User: The target is a Methyltransf_11 family protein from Planctomycetia, possibly a single domain of it: MVAQLLLNLGGEGEIPGVINQQGQWVLAPGWRCSRDGRTFQDLVNDGHVFIICMNTQLPFPDASVDVVYTNGVPIDRNSLLGPGVQSSEIKRILKSGGLWIADYGAVTWTKP

The starting binder is a nanobody: EVQLVESGGGLVQAGGSLRLSCVASGINVKKLNAAWYRQPPGNERDWVATIILQFTFYADSVKGRFTVSRDNAKNTLYLQMNSLEPEDTATYYCWDLTRNIWGQGTLVTVSS

Backbone model:
Amino acid sequence: MVAQLLLNLGGEGEIPGVINQQGQWVLAPGWRCSRDGRTFQDLVNDGHVFIICMNTQLPFPDASVDVVYTNGVPIDRNSLLGPGVQSSEIKRILKSGGLWIADYGAVTWTKP
Amino acid sequence: EVQLVESGGGLVQAGGSLRLSCVASGINVKKLNAAWYRQPPGNERDWVATIILQFTFYADSVKGRFTVSRDNAKNTLYLQMNSLEPEDTATYYCWDLTRNIWGQGTLVTVSS
Repeated sequence: MVAQLLLNLGGEGEIPGVINQQGQWVLAPGWRCSRDGRTFQDLVNDGHVFIICMNTQLPFPDASVDVVYTNGVPIDRNSLLGPGVQSSEIKRILKSGGLWIADYGAVTWTKP
Repeated sequence: EVQLVESGGGLVQAGGSLRLSCVASGINVKKLNAAWYRQPPGNERDWVATIILQFTFYADSVKGRFTVSRDNAKNTLYLQMNSLEPEDTATYYCWDLTRNIWGQGTLVTVSS
């Protein structure tokens, strides 16, 4: 059985079994998880998988990811922390038939 | 305290093979999510390959010729490079995607 690649953009460990993507700001000493105040090191030590990359340049080739989650993150606009996630990058990295699941499951888009 | 040290670069004839090593310290390579990048002379760094959990990804230019793997016993990440071409000439870097830590690089020169 081939394992699915599940990516949570701007994730903080709230979804089991995903790779969490974050920007470099989580490495700053003062950064805290919005959910419960844990540090980035605490989240990593708790076993959550993270990658640090720019929202505008996700380190995945075209059509390589099975599912992308976006929950409460800016899309196609800036945030206080920098550029938000670009829908063009989400659409690029998803496999054909892959799912973009937004807003805690309220919206789902299937890539053609 | 995580450190990555690349080695194994050198001069090789076109069509030849070379294996680069990225020795990790301060982290178990089993848990290392990493990428290989290369910087051709006078050019910017180009993405080569990524290993995140059990997933591997390759740039189109190296797909089928290069392979990333882990050696848990030696705490080392490898880049096996086969069927080398002069366009593969570059300094090769390994990069810890979780901690944004780079090695110092190892030079590969492919002669025709």

Where do they meet?

Expert: The site is a largely hydrophobic surface formed by the target's Leu5, Ile19, the strand from Val49 to Ile52 and the loop around Pro59, Phe60 and Pro61. The nanobody covers it with CDR2, CDR3 and framework Trp47. Numbering is sequential along each chain, with no antibody scheme. All structures here are computed, as is every verdict on whether a mutation strengthens, weakens or maintains binding.

User: What does Y58V do? The binder's Tyr58, in CDR2, has no consistent contact with the target.

Expert: The mutant is a better predicted binder and becomes the parent sequence. Val58 only grazes the target's Pro61, but binder Trp47 now rests on the target's Pro59, and binder Thr50 hydrogen-bonds to that proline's backbone. The smaller side chain may let its neighbors settle closer.

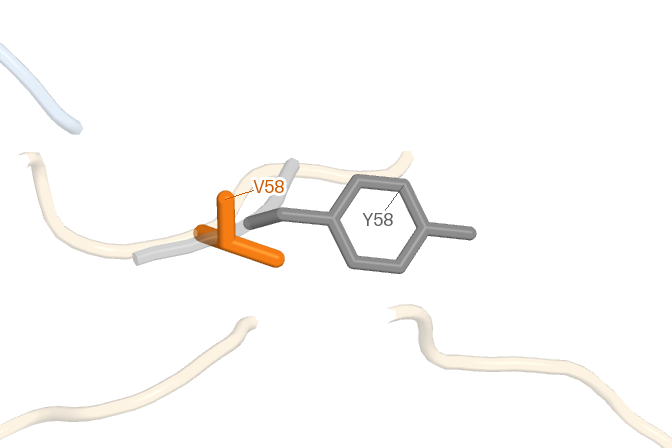
Y58V, with the old side chain gray and the new one orange; target residues, blue in close-ups, are too distant to appear. Dashes in these pictures mark polar contacts in a single prediction; the text goes by what most predictions agree on, which may be fewer bonds.

User: And F55L? Phe55 in CDR2 lies against the target's Ala3, Gln4 and Leu5.

Expert: It ranks far worse, and no reliable binding pose emerges. Leucine is still hydrophobic, but probably lacks the reach and flat face to cover this stretch.

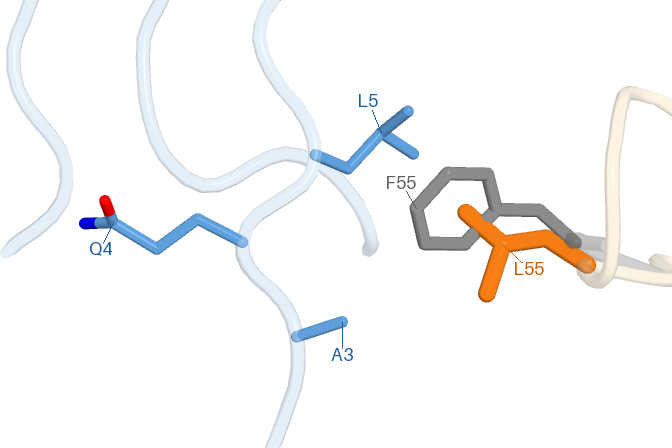
F55L beside the target's Ala3, Gln4 and Leu5.

User: In CDR3, Leu97 touches the target's Ile51 and makes a backbone-to-backbone hydrogen bond with its Ile52. How does L97I fare?

Expert: This is a far poorer predicted binder, with no dependable placement on the target. Isoleucine branches right next to the backbone, which may crowd the close pairing of the chains.

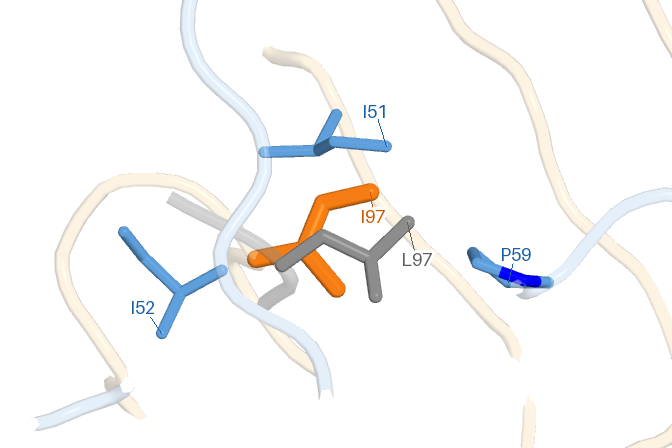
L97I with the target's Ile51, Ile52 and Pro59.

User: Its neighbor Thr98 hydrogen-bonds to the backbone of the target's Phe50. What about T98S?

Expert: The ranking is about the same, so the parent sequence stays. Ser98 keeps the bond, and binder Leu97 picks up the target's Pro59. The shared hydroxyl seems to matter more than threonine's methyl.

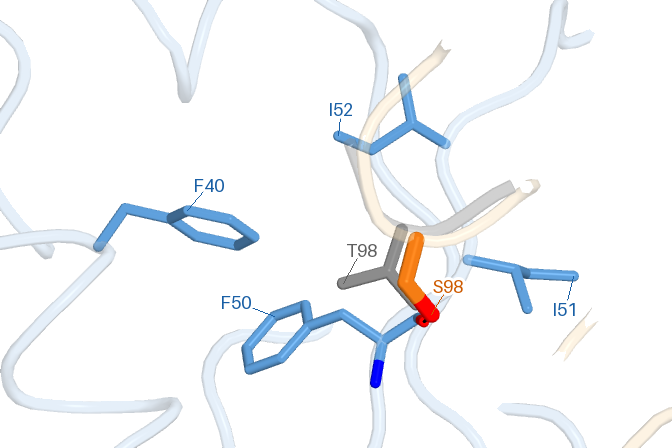
T98S among the target's Phe40, Phe50, Ile51 and Ile52.

User: Phe57 in CDR2 nestles against the target's Leu5, Phe60, Pro61 and Ser64. What happens with F57S?

Expert: The mutant ranks far worse, and its pose is uncertain. A small polar side chain presumably leaves this hydrophobic patch unfilled.

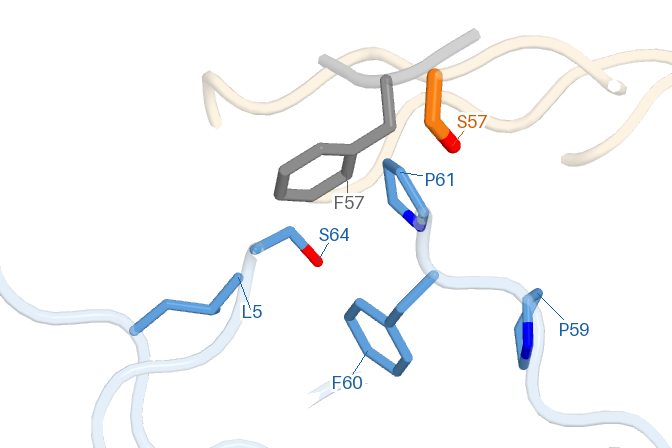
F57S facing the target's Leu5, Phe60, Pro61 and Ser64.

User: What about L97T, replacing the leucine that sits on the target's Ile51 and pairs with its Ile52?

Expert: It is a poorer predicted binder, without a trustworthy pose. Threonine shares isoleucine's early branch and offers less nonpolar surface, and either could hurt.

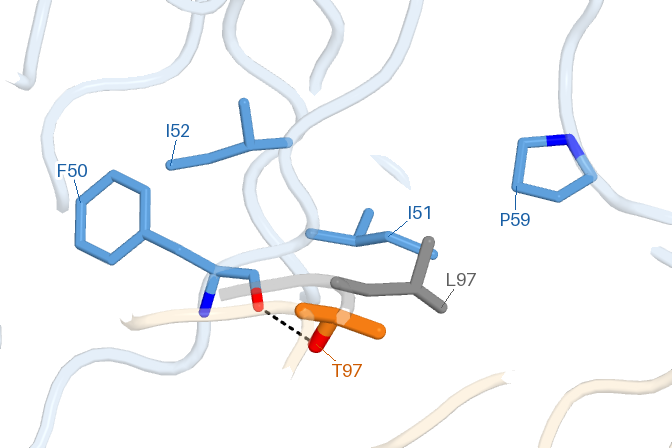
L97T near the target's Phe50, Ile51, Ile52 and Pro59.

User: Binder Val58 just brushes the target's Pro61. How does V58M compare?

Expert: It ranks worse, and the complex cannot be modelled with confidence. Since valine outranks both tyrosine and methionine, a compact side chain may suit this spot, though so faint a contact explains little.

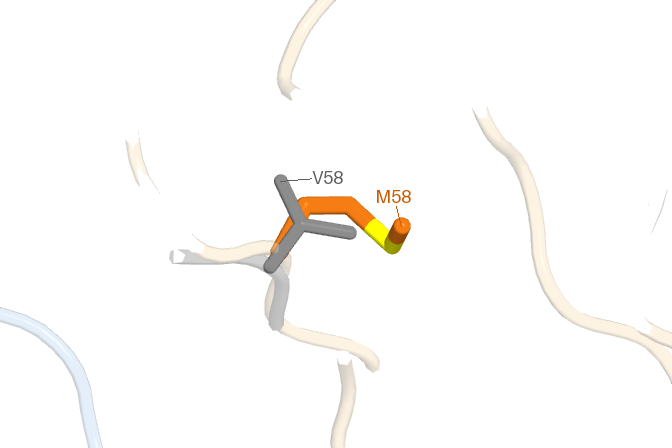
V58M, with no target residue near enough to draw.

User: And L97F, putting a ring where leucine meets the target's Ile51 and Ile52?

Expert: The result is a far poorer predicted binder, with no convincing pose. A rigid ring may be hard to fit beside the paired backbones.

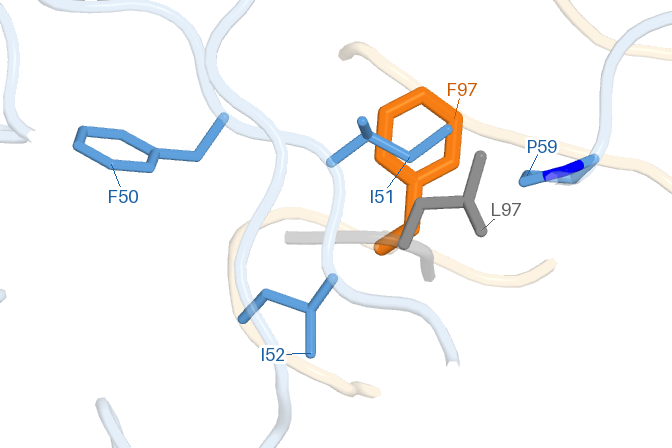
L97F alongside the target's Phe50, Ile51, Ile52 and Pro59.

User: Leu53 in CDR2 rests on the target's Ile19 and Val49. What does L53I do?

Expert: Predicted binding is essentially unchanged. Ile53 touches the same residues, suggesting that exact shape matters little here.

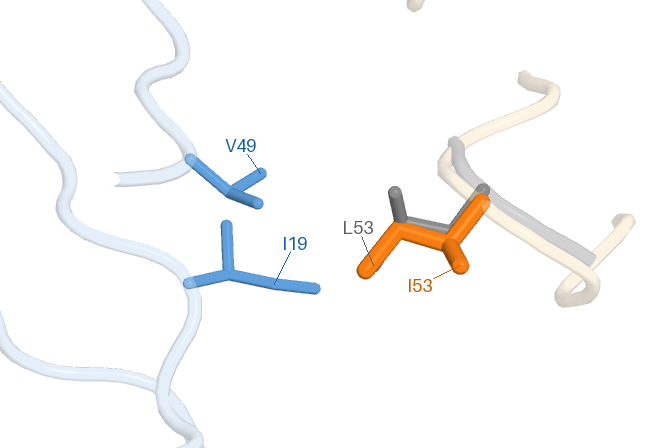
L53I against the target's Ile19 and Val49.

User: Thr50 in CDR2 hydrogen-bonds to the backbone of the target's Pro59. What comes of T50V?

Expert: This mutant ranks far better, making Y58V/T50V the parent sequence. Val50 gives up the bond and presses against Pro59 instead. Binder Asp46 also gains a hydrogen bond to the target's Gln57, and binder Thr98 reaches the target's Val44. Valine is nearly threonine's shape, with a methyl for the hydroxyl, so nonpolar contact with the proline ring is likely worth more than the lost bond.

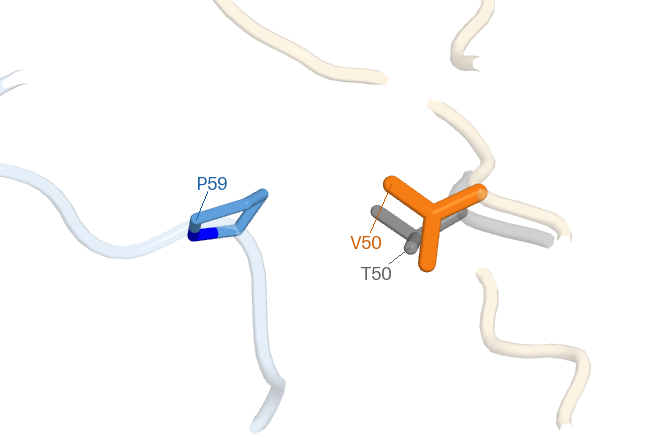
T50V next to the target's Pro59.

User: What about F57L, where the binder's ring covers the target's Leu5, Phe60, Pro61 and Ser64?

Expert: It ranks level with the parent sequence, which is retained. Leu57 holds only Phe60 and Pro61, but binder Phe55 gains the target's Ala3 and Ile19, and binder Asp60 hydrogen-bonds to the backbone of the target's Asp62. Leucine apparently preserves enough hydrophobic contact, perhaps helped by those adjustments.

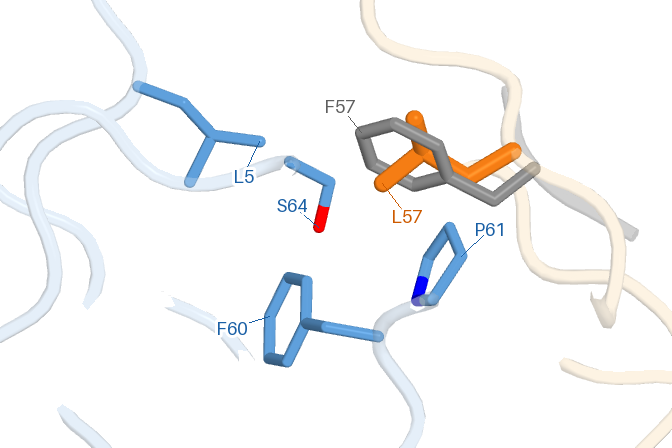
F57L with the target's Leu5, Phe60, Pro61 and Ser64.

User: Trp95 in CDR3 makes no lasting contact with the target. What is the effect of W95V?

Expert: It gives a better predicted binder, and the parent sequence is now Y58V/T50V/W95V. Val95 has no lasting contact either. However, the backbone of binder Arg45 now hydrogen-bonds to the target's Gln57, and binder Trp47 to the backbone of the target's Leu58. The effect looks indirect: removing bulk may let the framework approach that loop.

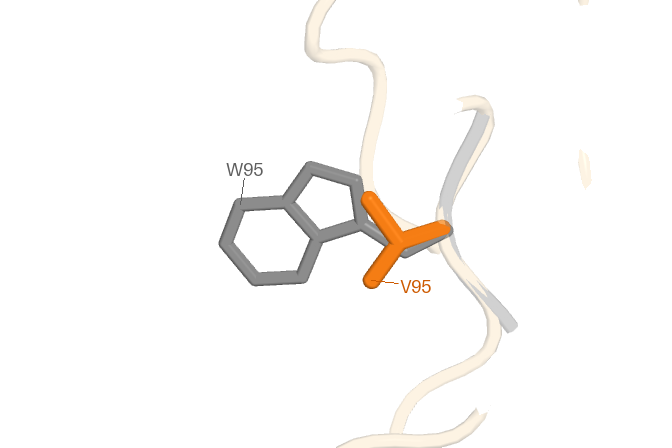
W95V, with no target residue close enough to show.

User: How does L97F do in this parent sequence? Leu97 still touches the target's Ile51 and pairs with its Ile52.

Expert: It ranks worse, though this time a pose is found. Phe97 keeps both interactions and adds the target's Pro59. The contacts don't explain the decline; the ring may simply fit awkwardly.

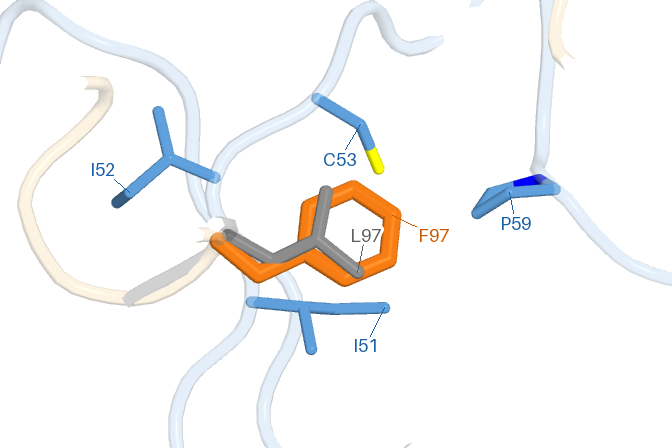
L97F amid the target's Ile51, Ile52, Cys53 and Pro59.

User: And F57T, replacing the ring that lies on the target's Leu5, Phe60, Pro61 and Ser64?

Expert: That mutant is a poorer predicted binder. Thr57 retains only Pro61, while binder Leu53 loses the target's Ile19 and binder Phe55 loses the target's Gln4. Binder Asp60 does bond to the backbone of the target's Asp62. Like serine, threonine is probably too small and polar here.

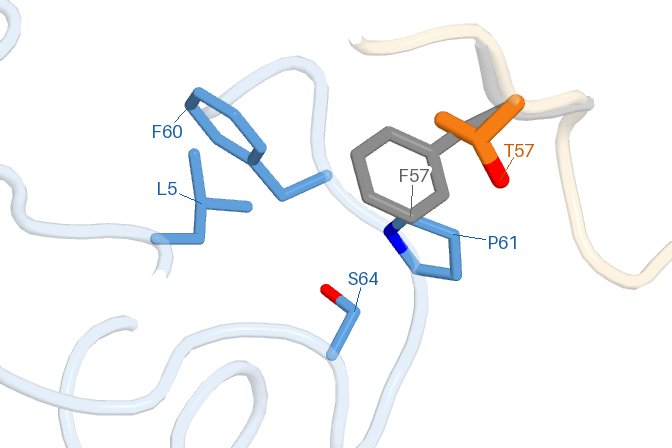
F57T opposite the target's Leu5, Phe60, Pro61 and Ser64.

User: Arg99 in CDR3 skims the target's Leu27. What does R99K do?

Expert: The ranking hardly moves, and the mutation is not kept. Lys99 skims Leu27 too. Binder Asp60 gains the bond to the target's Asp62 backbone, while binder Phe55 slips off the target's Gln4. Either long, positive side chain seems acceptable at this edge.

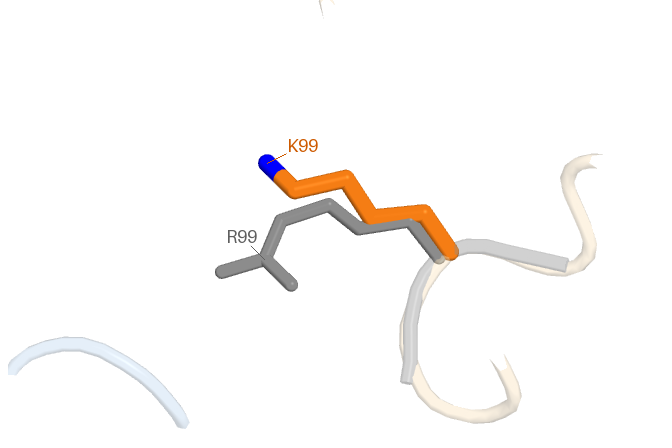
R99K, with no target residue within drawing range.

User: Asn100 in CDR3 hydrogen-bonds to the target's Gln24 and touches its Ile52. What about N100R?

Expert: It ranks worse. Arg100 lies against the target's Leu27 and Ile52 but loses the Gln24 bond, and the bonds from binder Arg45 and Trp47 to the target's Gln57 and Leu58 also disappear. The longer side chain may nudge the whole nanobody out of position.

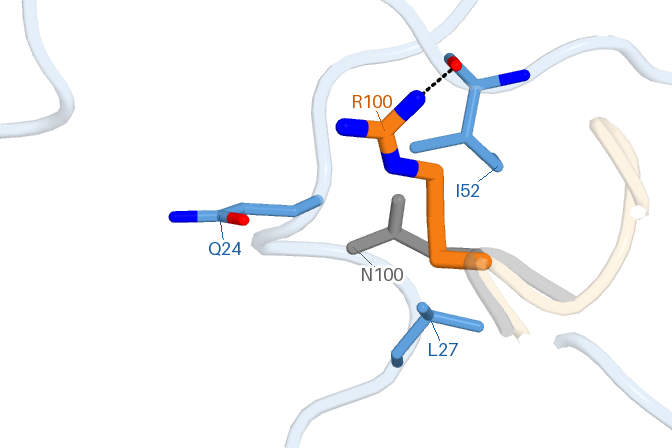
N100R near the target's Gln24, Leu27 and Ile52.

User: What happens with L53A, trimming the leucine on the target's Ile19 and Val49?

Expert: The mutant is a comparable predicted binder, and the parent sequence stands. Ala53 keeps Val49 and loses Ile19, so that contact appears to contribute little.

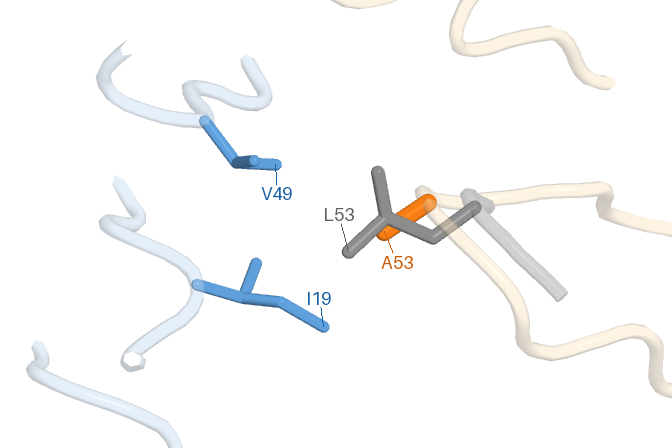
L53A beside the target's Ile19 and Val49.

User: And L97M, at the leucine that contacts the target's Ile51 and the backbone of its Ile52?

Expert: It ranks about equal and is not carried forward. Met97 preserves both interactions and also reaches the target's Pro59. Like leucine, methionine is nonpolar, flexible and unbranched near the backbone, which may be why it fits.

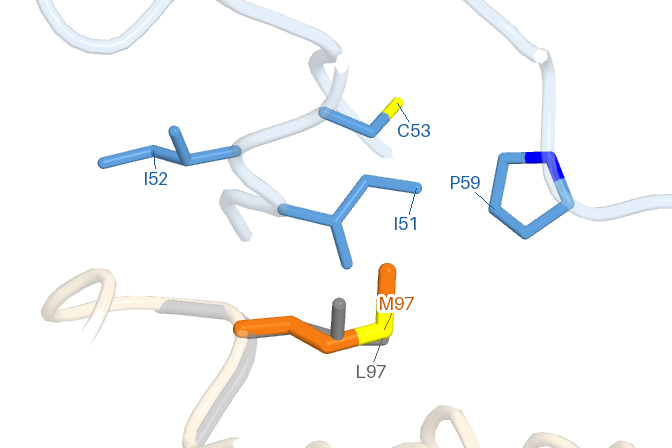
L97M with the target's Ile51, Ile52, Cys53 and Pro59.

User: Which design comes out on top, and what does this target want?

Expert: Y58V/T50V/W95V ranks far better than the start and has a confidently predicted interface. Its sequence is: EVQLVESGGGLVQAGGSLRLSCVASGINVKKLNAAWYRQPPGNERDWVAVIILQFTFVADSVKGRFTVSRDNAKNTLYLQMNSLEPEDTATYYCVDLTRNIWGQGTLVTVSS

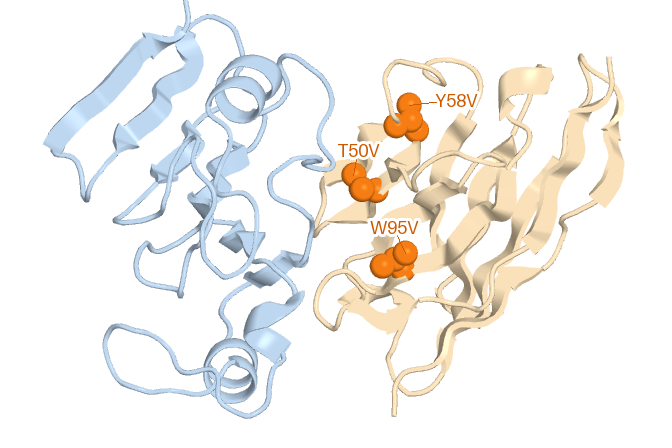
The final complex, with the target pale blue, the binder pale orange and the side chains that differ from the start as orange spheres.

The predictions favor hydrophobic cover for the target's Leu5 and its loop from Pro59 to Pro61. That means valine over threonine at binder position 50, phenylalanine over leucine at 55, and phenylalanine or leucine at 57. Binder Trp47 and Ile52 also lie on this surface, though neither is varied.

Along the target's strand, they favor leucine or methionine at binder position 97, with its backbone bond to the target's Ile52. Threonine or serine at 98 supplies a hydrogen bond to the target's Phe50, and asparagine at 100 supplies one to the target's Gln24. Compact valines at binder positions 58 and 95 seem to help the framework meet the target's loop, while 53 and 99 tolerate the changes tried.

The choices to avoid in the binder are small polar residues at 57, early branching or an aromatic ring at 97, bulky side chains at 58 and 95, and arginine at 100.